Redesigning a nanobody against a SnoaL-like domain-containing protein

The target is a SnoaL-like domain-containing protein, modelled with this sequence: MDDLTLPAAIAAFITATNAADSDQFVAQFTPDAVLDDWGTTYNGPTEIAKWNQTDNIGKQSHFELEDFTQDNAMTWTVQLNVTGNGFNGTSPFRMTIKDDLLVRVEILPD

Starting nanobody, numbered sequentially along its chain: QVQLQESGGGLVQAGGSLRLSCAASGITISSANMAWYRQTPGKQRERIAIILRGGSTRYVDSVKGRFTISRDDAKNTMYLQMNSLIPEDTAVYYCNLKDVLSDEASQFWGRGTQVTVSS

Folding the sequences together gives this model.
């Protein structure tokens, strides 16, 4: 019943990617954050920045937000259509927020 | 203030048809993905159809081929054409708007409209 607004860190994850702003992209993650791309994990901002360069902004990824749900107090699932020079398709991104920063991003198979 | 107003619900015999409308105010639907949900008592709300800004549609299997979601951006209104209705379609139907282009991506809900399909 309740209206729902996407957390700012999740919105910035999307908009920074679309703007090719790698500094703002990495800034959304906590120092101990984990990005999990189909089972391959990237731990902390340095490894996440490398993933961004090899698989995300460096592949000119563009995200179109299709849907989002809040799974619990900290966890959100976001349906993103991804286009670019790497992966193309729709994938669920499960994201965990603490103190308005990303502590975990899981890119899941559709 | 964003408001969504459903209309077109009611009582219909099995095999009949209804057309639901969702009129939006306070927001232009052209920037939004729109969806229909339904809920029966004691169950979670289920998304049954979605229409994207570009016009692409998706349906759950239980309604595919019987229901058609559409949008008229000039009238700021979304529709659900419901054909070949069965008693299992009895539910409260909710309009949902996903404002996916704003700086604060948001979802909004209508108040719902009852559809009752008698055997």
């Amino acid at each position: 019943m309740d209206d729902l607004t996407l957390p700012a860190a999740i919105a910035a994850f999307i908009t920074a990617t679309n703007a090719a702003d790698s500094d703002q992209f990495v800034a959304q993650f906590t120092p101990d954050a984990v990005l999990d791309d189909w089972g391959t994990t990237y731990n902390g901002p340095t490894e996440i920045a490398k993933w961004n360069q090899t698989d995300n902004i460096g592949k000119q990824s563009h995200f179109e937000l299709e849907d989002f749900t809040q799974d619990n107090a900290m966890t959100w699932t976001v349906q993103l259509n991804v286009t670019g020079n790497g992966f193309n398709g729709t994938s669920p991104f499960r994201m965990t927020i603490k103190d308005d920063l990303l502590v975990r991003v899981e890119i899941l198979p559709d | 203030q964003v408001q969504l107003q459903e209309s077109g619900g009611g009582l219909v015999q099995a095999g009949g048809s209804l057309r639901l409308s969702c009129a939006a105010s306070g927001i232009t639907i052209s920037s939004a993905n729109m969806a229909w949900y339904r809920q029966t008592p004691g169950k979670q709300r289920e998304r049954i159809a979605i229409i994207l800004r570009g016009g692409s549609t998706r349906y759950v299997d239980s309604v595919k081929g019987r229901f058609t979601i559409s949008r008229d951006d000039a009238k700021n209104t979304m529709y659900l054409q419901m054909n070949s209705l069965i008693p299992e379609d009895t539910a409260v139907y909710y309009c949902n708007l996903k404002d996916v282009l704003s700086d604060e991506a948001s979802q909004f809900w209508g108040r719902g409209t009852q559809v009752t399909v008698s055997s």

All structures and binding effects described here are computed predictions, and none has been measured.

1. The first mutant changes nanobody Asn33 to Lys in CDR1, with Ala105 to Ile and Phe108 to Tyr in CDR3. It is predicted to bind more weakly than the starting design. Neither sequence can be placed reliably on the target, so no contact explains the difference. The starting design remains the current lead.

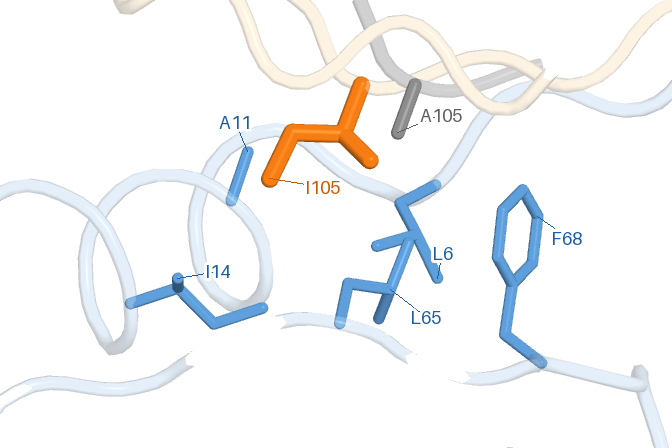
Ala105 to Ile near target Leu6, Ala11, Ile14, Leu65 and Phe68, with the old side chain gray, the new one orange and target residues blue. Throughout, dashed lines are the polar contacts of just the one model drawn; the description keeps to bonds found in a majority of the models.

2. With Lys98 to Gln and Leu101 to Ala in CDR3, predicted affinity falls. The pair removes a positive charge and trims a hydrophobic side chain, but without a dependable model of either complex, the cause is unknown. Neither substitution is kept.

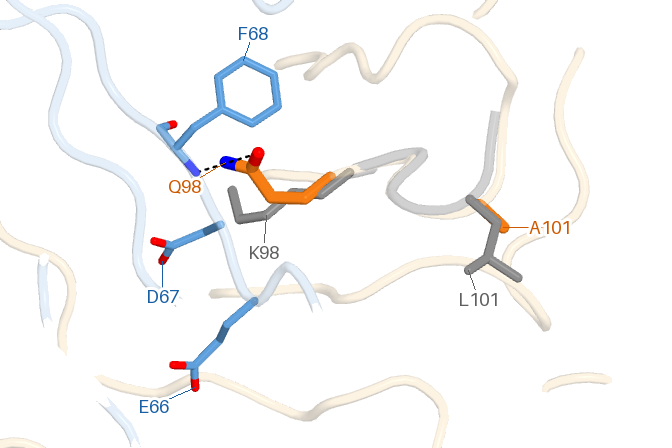
Lys98 to Gln and Leu101 to Ala, with target Glu66, Asp67 and Phe68.

3. Three CDR3 substitutions, Asp99 to Asn, Val100 to Leu and Glu104 to Asp, give a mutant that is predicted to bind much more tightly. A defined binding mode emerges, with Leu100 lying against the target strand from Leu65 to Phe68. Asn99 only grazes target Phe68, and Asp104 has no consistent partner. Leucine's longer reach may fit the strand better, while removing the charge at position 99 may ease repulsion from target Glu66 and Asp67. These effects cannot be separated, and all three substitutions pass into the current lead.

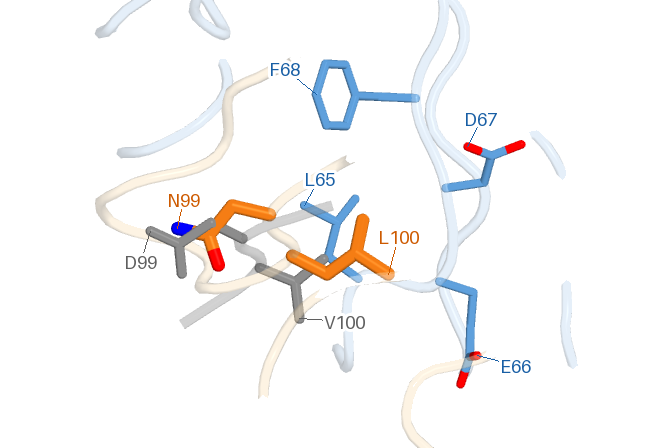
Val100 to Leu and Asp99 to Asn beside the target strand from Leu65 to Phe68.

4. Changing Leu100 to Trp and Leu101 to Ile in CDR3 is strongly disfavored by the calculation. In the current lead, Leu100 rests on the target strand and Leu101 just brushes target Leu65, whereas the mutant has no reliable placement. The indole ring may be too bulky for the space leucine occupies, although the neighboring substitution could contribute. Both leucines stay.

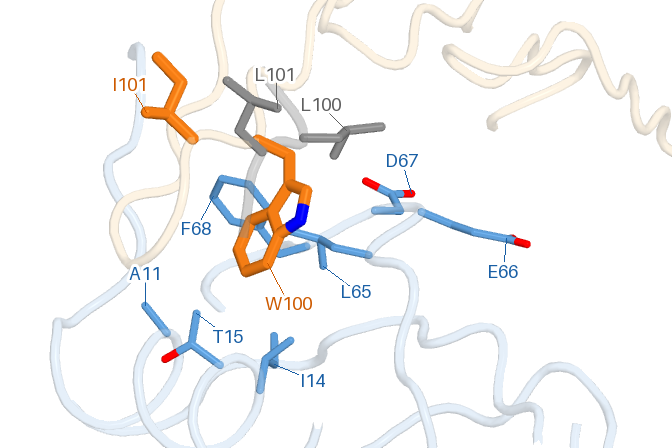
Leu100 to Trp and Leu101 to Ile, with target Ala11, Ile14, Thr15 and Leu65 through Phe68.

5. A mutant combining Arg53 to Ser in CDR2 with Leu101 to Ile in CDR3 ranks lower than the current lead. Arg53 lies against target Glu64, forms a salt bridge with it and hydrogen-bonds to the backbone of target Leu65. Short, uncharged serine keeps none of this, a plausible reason for the decline, and Ile101 loses the faint contact with Leu65. Since the penalty is milder than in mutant 4, which also carries Ile101, Trp100 is the likelier problem there.

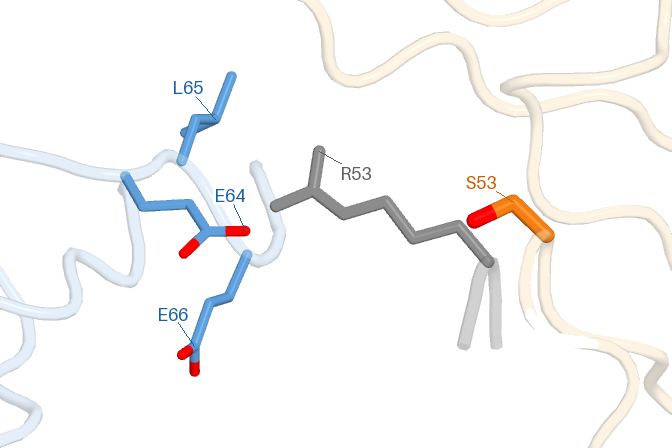
Arg53 to Ser opposite target Glu64, Leu65 and Glu66.

6. Lys98 to His and Phe108 to Tyr, both in CDR3, are together predicted to be highly deleterious. In the current lead, Lys98 forms a salt bridge with target Asp67, leans on target Phe68 and hydrogen-bonds to its backbone, while Phe108 rests against target Asp3. The mutant yields no trustworthy complex. Histidine, shorter and mostly neutral, probably cannot stand in for lysine, but the added hydroxyl at position 108 may also matter.

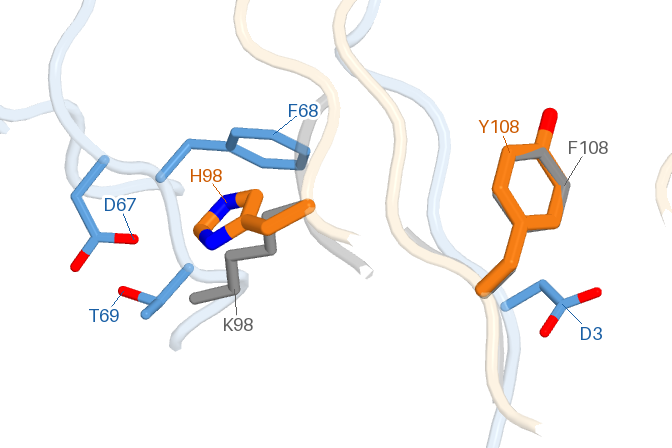
Lys98 to His and Phe108 to Tyr, with target Asp3, Asp67, Phe68 and Thr69.

7. When CDR3 receives Ala105 to Pro and Ser106 to Asn, predicted affinity falls sharply. Pro105 retains alanine's main-chain hydrogen bond and packing with target Leu6 but exchanges target Phe68 for Leu65. Asn106 settles against target Thr5, which serine only skims. Elsewhere, nanobody Arg47 and Arg58 gain salt bridges to target Asp67 and Glu66, respectively, yet Arg53 and Lys98 lose their hydrogen bonds to the target backbone, and Lys98 leaves Phe68. The new charge pairs apparently do not repay those losses.

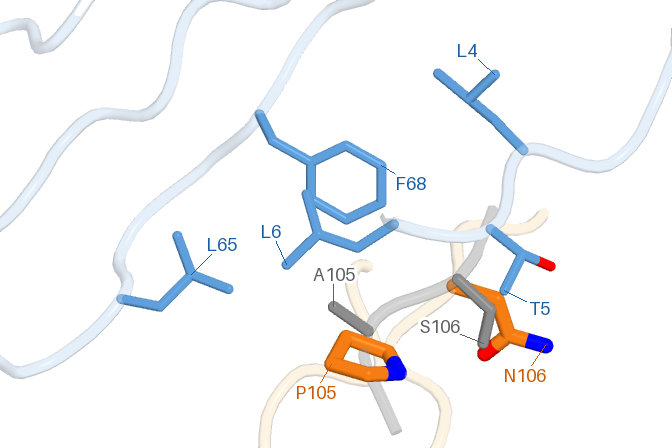
Ala105 to Pro and Ser106 to Asn, with target Leu4, Thr5, Leu6, Leu65 and Phe68.

8. The mutant carrying Leu100 to Lys and Ser106 to Phe in CDR3 is predicted to bind far more weakly. Its position on the target is uncertain, so only the current lead offers clues. Lysine would bring a charge to where leucine meets the hydrophobic target residues Leu65 and Phe68. Phenylalanine might crowd target Leu4, Thr5 and Phe68, which the small Ser106 touches lightly.

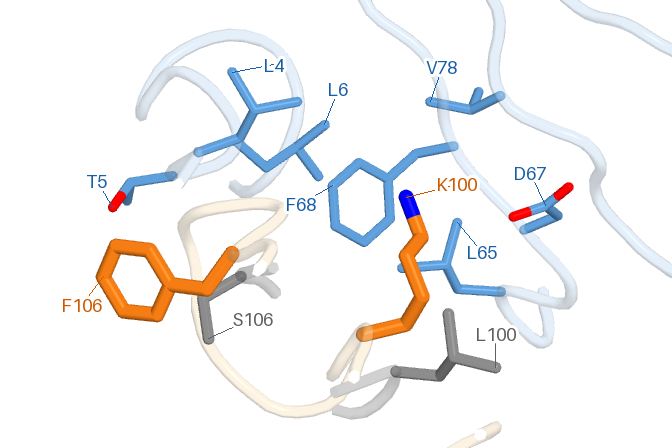
Leu100 to Lys and Ser106 to Phe, superimposed on the current lead's pose, near target Leu4, Thr5, Leu6, Leu65 and Phe68.

9. Lys98 to Leu, Ser102 to Gly and Gln107 to Ser alter three sites in CDR3, and the mutant ranks far lower. The nanobody shifts, and none of the new residues holds a lasting contact. Gone are the links from Lys98 to target Asp67 and Phe68, and from Ser102 to target Ile14. Gln107's packing against target Leu4 and Phe68 also disappears, along with its main-chain hydrogen bond to Leu4. With losses this widespread, no single substitution can be blamed.

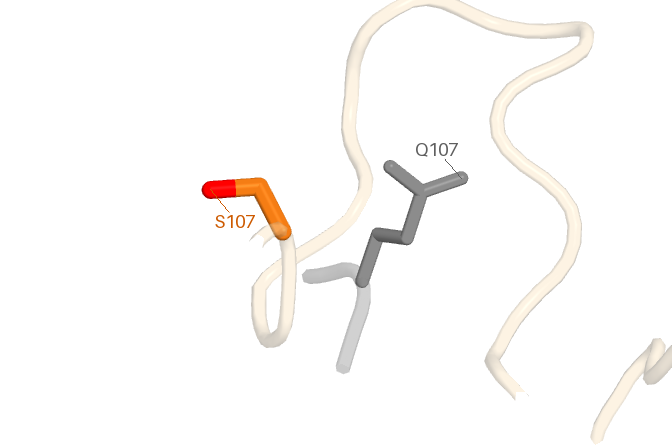
Gln107 to Ser, with the current lead superimposed on the mutant's pose and no target residue near enough to draw.

10. The calculation is applied to Arg53 to Lys in CDR2 and Leu100 to Arg in CDR3, and it strongly disfavors the pair. Lys53 keeps the positive charge but no longer engages the target. Arg100 takes over the salt bridge to target Glu64, giving up leucine's packing along the strand. The nanobody moves, and Lys98 loses its hydrogen bond to target Phe68. Pairing with Glu64 from another position thus seems a poor replacement for the original arrangement.

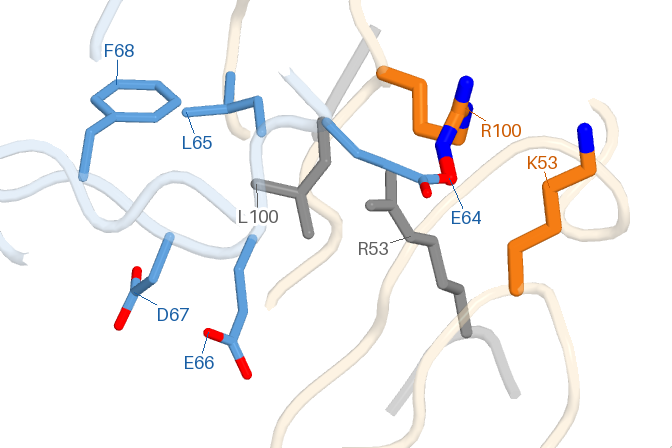
Leu100 to Arg and Arg53 to Lys along the target strand from Glu64 to Phe68.

11. Pairing Arg53 to Leu in CDR2 with Leu100 to Trp in CDR3 makes predicted affinity fall steeply. No well-defined complex remains, as with the earlier Trp100 mutant. Leucine's side chain can form neither arginine's salt bridge to target Glu64 nor its hydrogen bond to target Leu65, so a lost polar anchor may compound a poor fit at position 100.

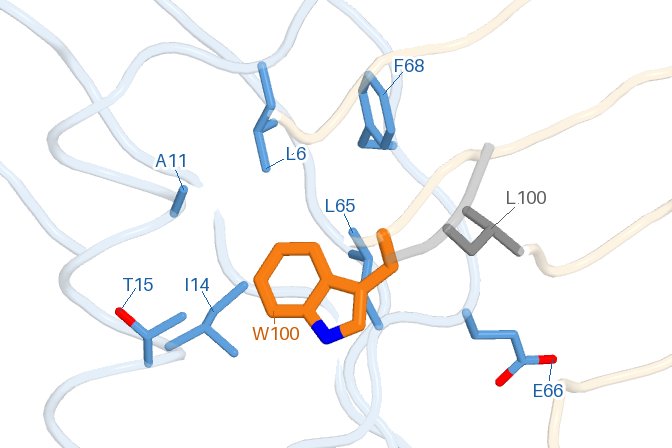
Leu100 to Trp among target Leu6, Ala11, Ile14, Leu65 and Phe68.

12. Thr28 to Ile in CDR1 joins Ser106 to Asn and Gln107 to Ser in CDR3, a combination predicted to be severely deleterious. The mutant cannot be positioned with confidence. In the current lead, Thr28 makes no regular contact and Ser106 only marginal ones, whereas Gln107 engages target Leu4 and Phe68. Shortening Gln107 is therefore a reasonable suspect, though neither this mutant nor mutant 9 tests it alone.

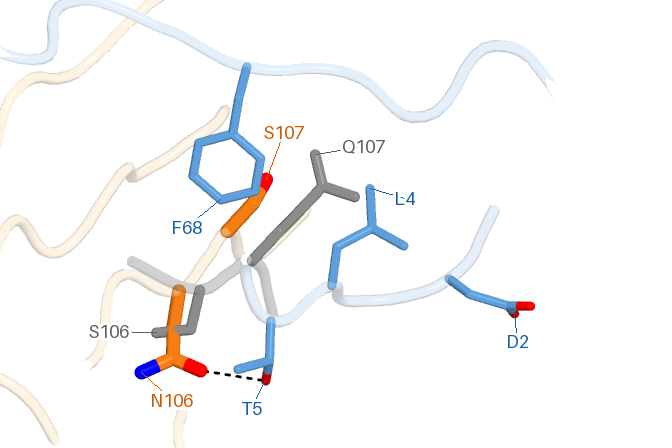
Gln107 to Ser and Ser106 to Asn, with target Asp2, Leu4, Thr5 and Phe68.

13. With Leu52 to Lys in CDR2 and Ser102 to Ile in CDR3, predicted affinity rises. Serine contacts only Ile14 of the target helix, while isoleucine covers Ala11, Ile14 and Thr15. This broader, largely nonpolar contact is a likely source of the gain, even though Leu100 no longer packs against target Asp67. Position 52 has no persistent contact before or after, but lysine could help by long-range attraction to the acidic target. Both substitutions are kept, and this mutant becomes the current lead.

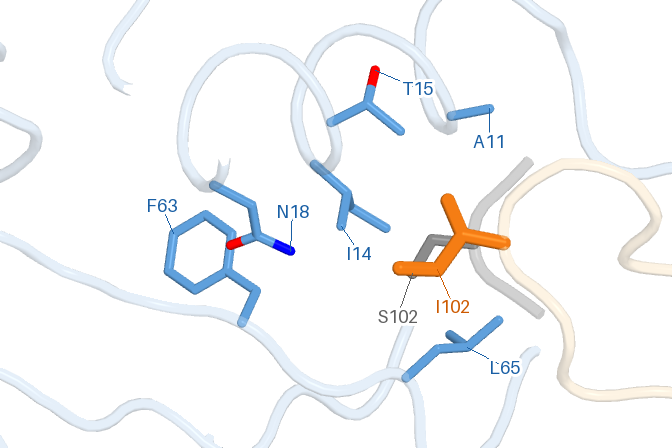
Ser102 to Ile beside target Ala11, Ile14, Thr15, Asn18, Phe63 and Leu65.

14. Introducing Asn33 to Val in CDR1 and Arg53 to Phe in CDR2 gives a mutant that ranks much lower than the current lead. Val33 loses a slight contact with target Glu66, and Phe53 forfeits the bonds to target Glu64 and Leu65. Nanobody Lys98, although unchanged, also lets go of target Phe68, which suggests that the contacts along this strand support one another.

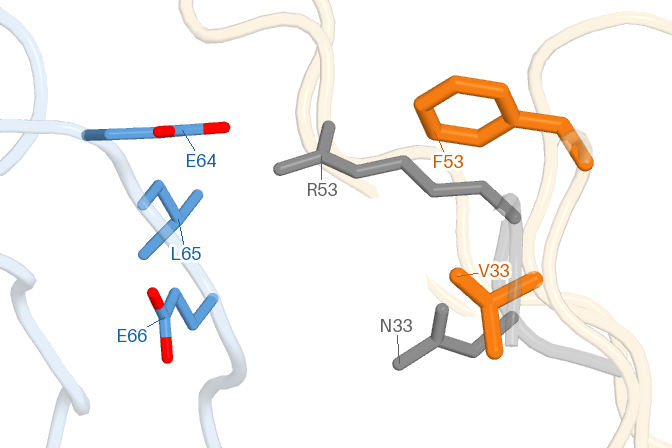
Arg53 to Phe and Asn33 to Val, with target Glu64, Leu65 and Glu66.

15. Arg53 to Leu in CDR2, together with Ala105 to Leu and Ser106 to Trp in CDR3, is predicted to weaken binding greatly. The nanobody is displaced: Leu105 meets target Leu4 instead of Leu6 and Phe68, Trp106 reaches target Met1, and Leu53 has no stable partner. The hydrogen bonds from Lys98 and Gln107 to the target backbone vanish, while nanobody Tyr37 and Arg47 pick up target Asp67 and Glu66. The larger CDR3 residues may not fit the original site, although losing Arg53 could also drive the change.

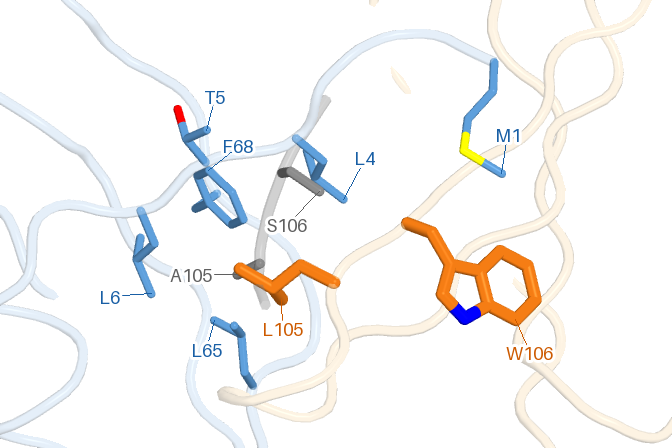
Ala105 to Leu and Ser106 to Trp near target Met1, Leu4, Leu6 and Phe68.

16. The CDR3 substitutions Lys98 to Ile, Leu100 to Ser and Asp103 to Thr are heavily disfavored by the calculation. Ile98 touches target Asp67 and Phe68 but lacks lysine's salt bridge and hydrogen bond. Ser100 loses the strand, and Thr103, like aspartate, merely grazes target Thr15. Nanobody Arg53 also loses its bonds. New polar contacts from nanobody Asn33, Tyr37 and Arg47 appear insufficient to compensate.

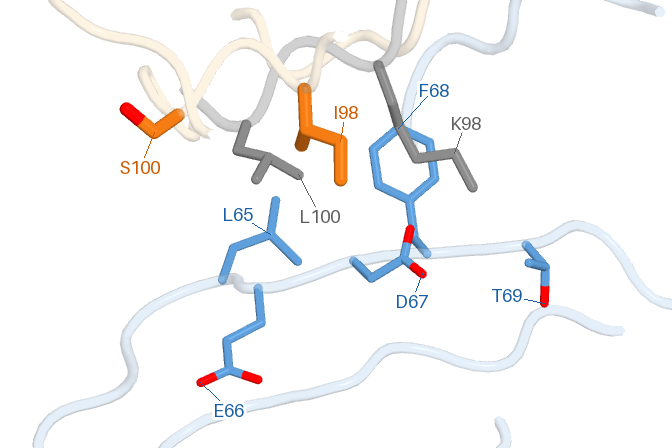
Lys98 to Ile and Leu100 to Ser along the target strand from Leu65 to Thr69.

17. A mutant with Asn99 to Arg, Ile102 to Tyr and Asp103 to Gln in CDR3 is predicted to bind much more weakly. Tyr102 gives up target Ala11 but keeps Ile14 and Thr15, adds Leu65 and hydrogen-bonds to Asn18. Nanobody positions 99 and 103 remain marginal, and Leu100 regains target Asp67. These contacts do not explain so large a decline, a reminder that a busier interface need not rank higher. The current lead is retained.

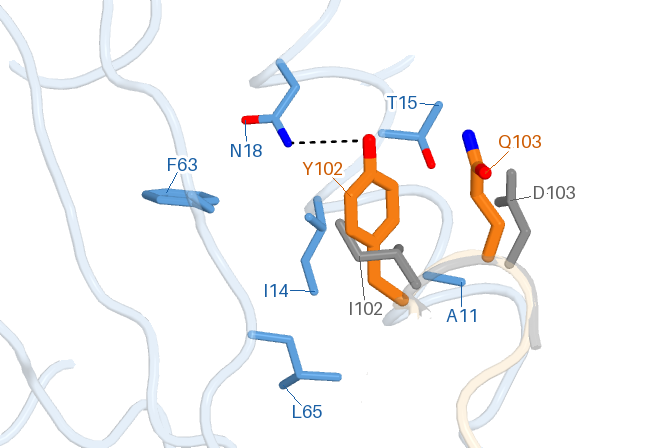
Ile102 to Tyr and Asp103 to Gln, with target Ala11, Ile14, Thr15, Asn18 and Leu65.

The best design overall is mutant 13, which carries Leu52 to Lys, Asp99 to Asn, Val100 to Leu, Ser102 to Ile and Glu104 to Asp. Its interface is modelled with confidence, and it is predicted to bind far more tightly than the starting nanobody.

Its sequence is: QVQLQESGGGLVQAGGSLRLSCAASGITISSANMAWYRQTPGKQRERIAIIKRGGSTRYVDSVKGRFTISRDDAKNTMYLQMNSLIPEDTAVYYCNLKNLLIDDASQFWGRGTQVTVSS

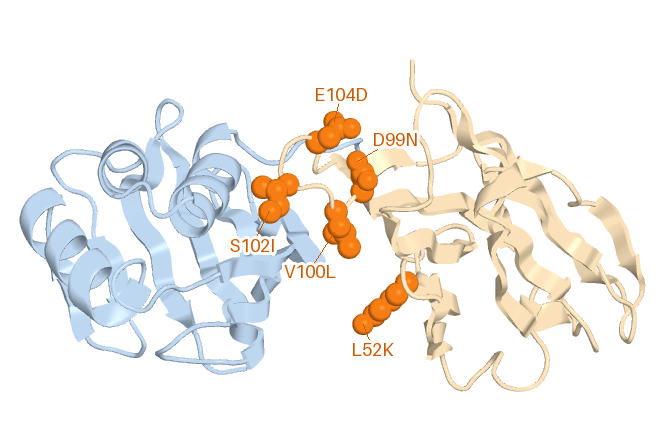
The whole final complex, with the target pale blue, the nanobody pale orange and the side chains that differ from the start as orange spheres.

Against this target, the predictions favor a binder that combines polar anchors with aliphatic packing. The acidic target strand is best met by long, positive side chains: Arg53 for target Glu64 and Lys98 for target Asp67, each also hydrogen-bonding to the strand's backbone. Medium-sized hydrophobic residues suit the neighboring surface, with Leu100 against target Leu65, Glu66 and Phe68, and Ile102 against the helix at Ala11, Ile14 and Thr15. Along the target's N-terminal loop, a small Ala105 and a longer Gln107 make main-chain hydrogen bonds to Leu6 and Leu4, respectively, and both touch target Phe68. Nanobody Phe108 and framework Trp109 extend the interface to target Asp3 and Met1.

The calculations disfavor mutants that replace Arg53 or Lys98, make position 100 aromatic, charged or small, alter Ala105 or shorten Gln107. Because the substitutions come in groups, each of these preferences is an inference. Taken together, the predictions favor preserving the hydrogen bonds to the target backbone and the packing around target Phe68 over trading them for new salt bridges.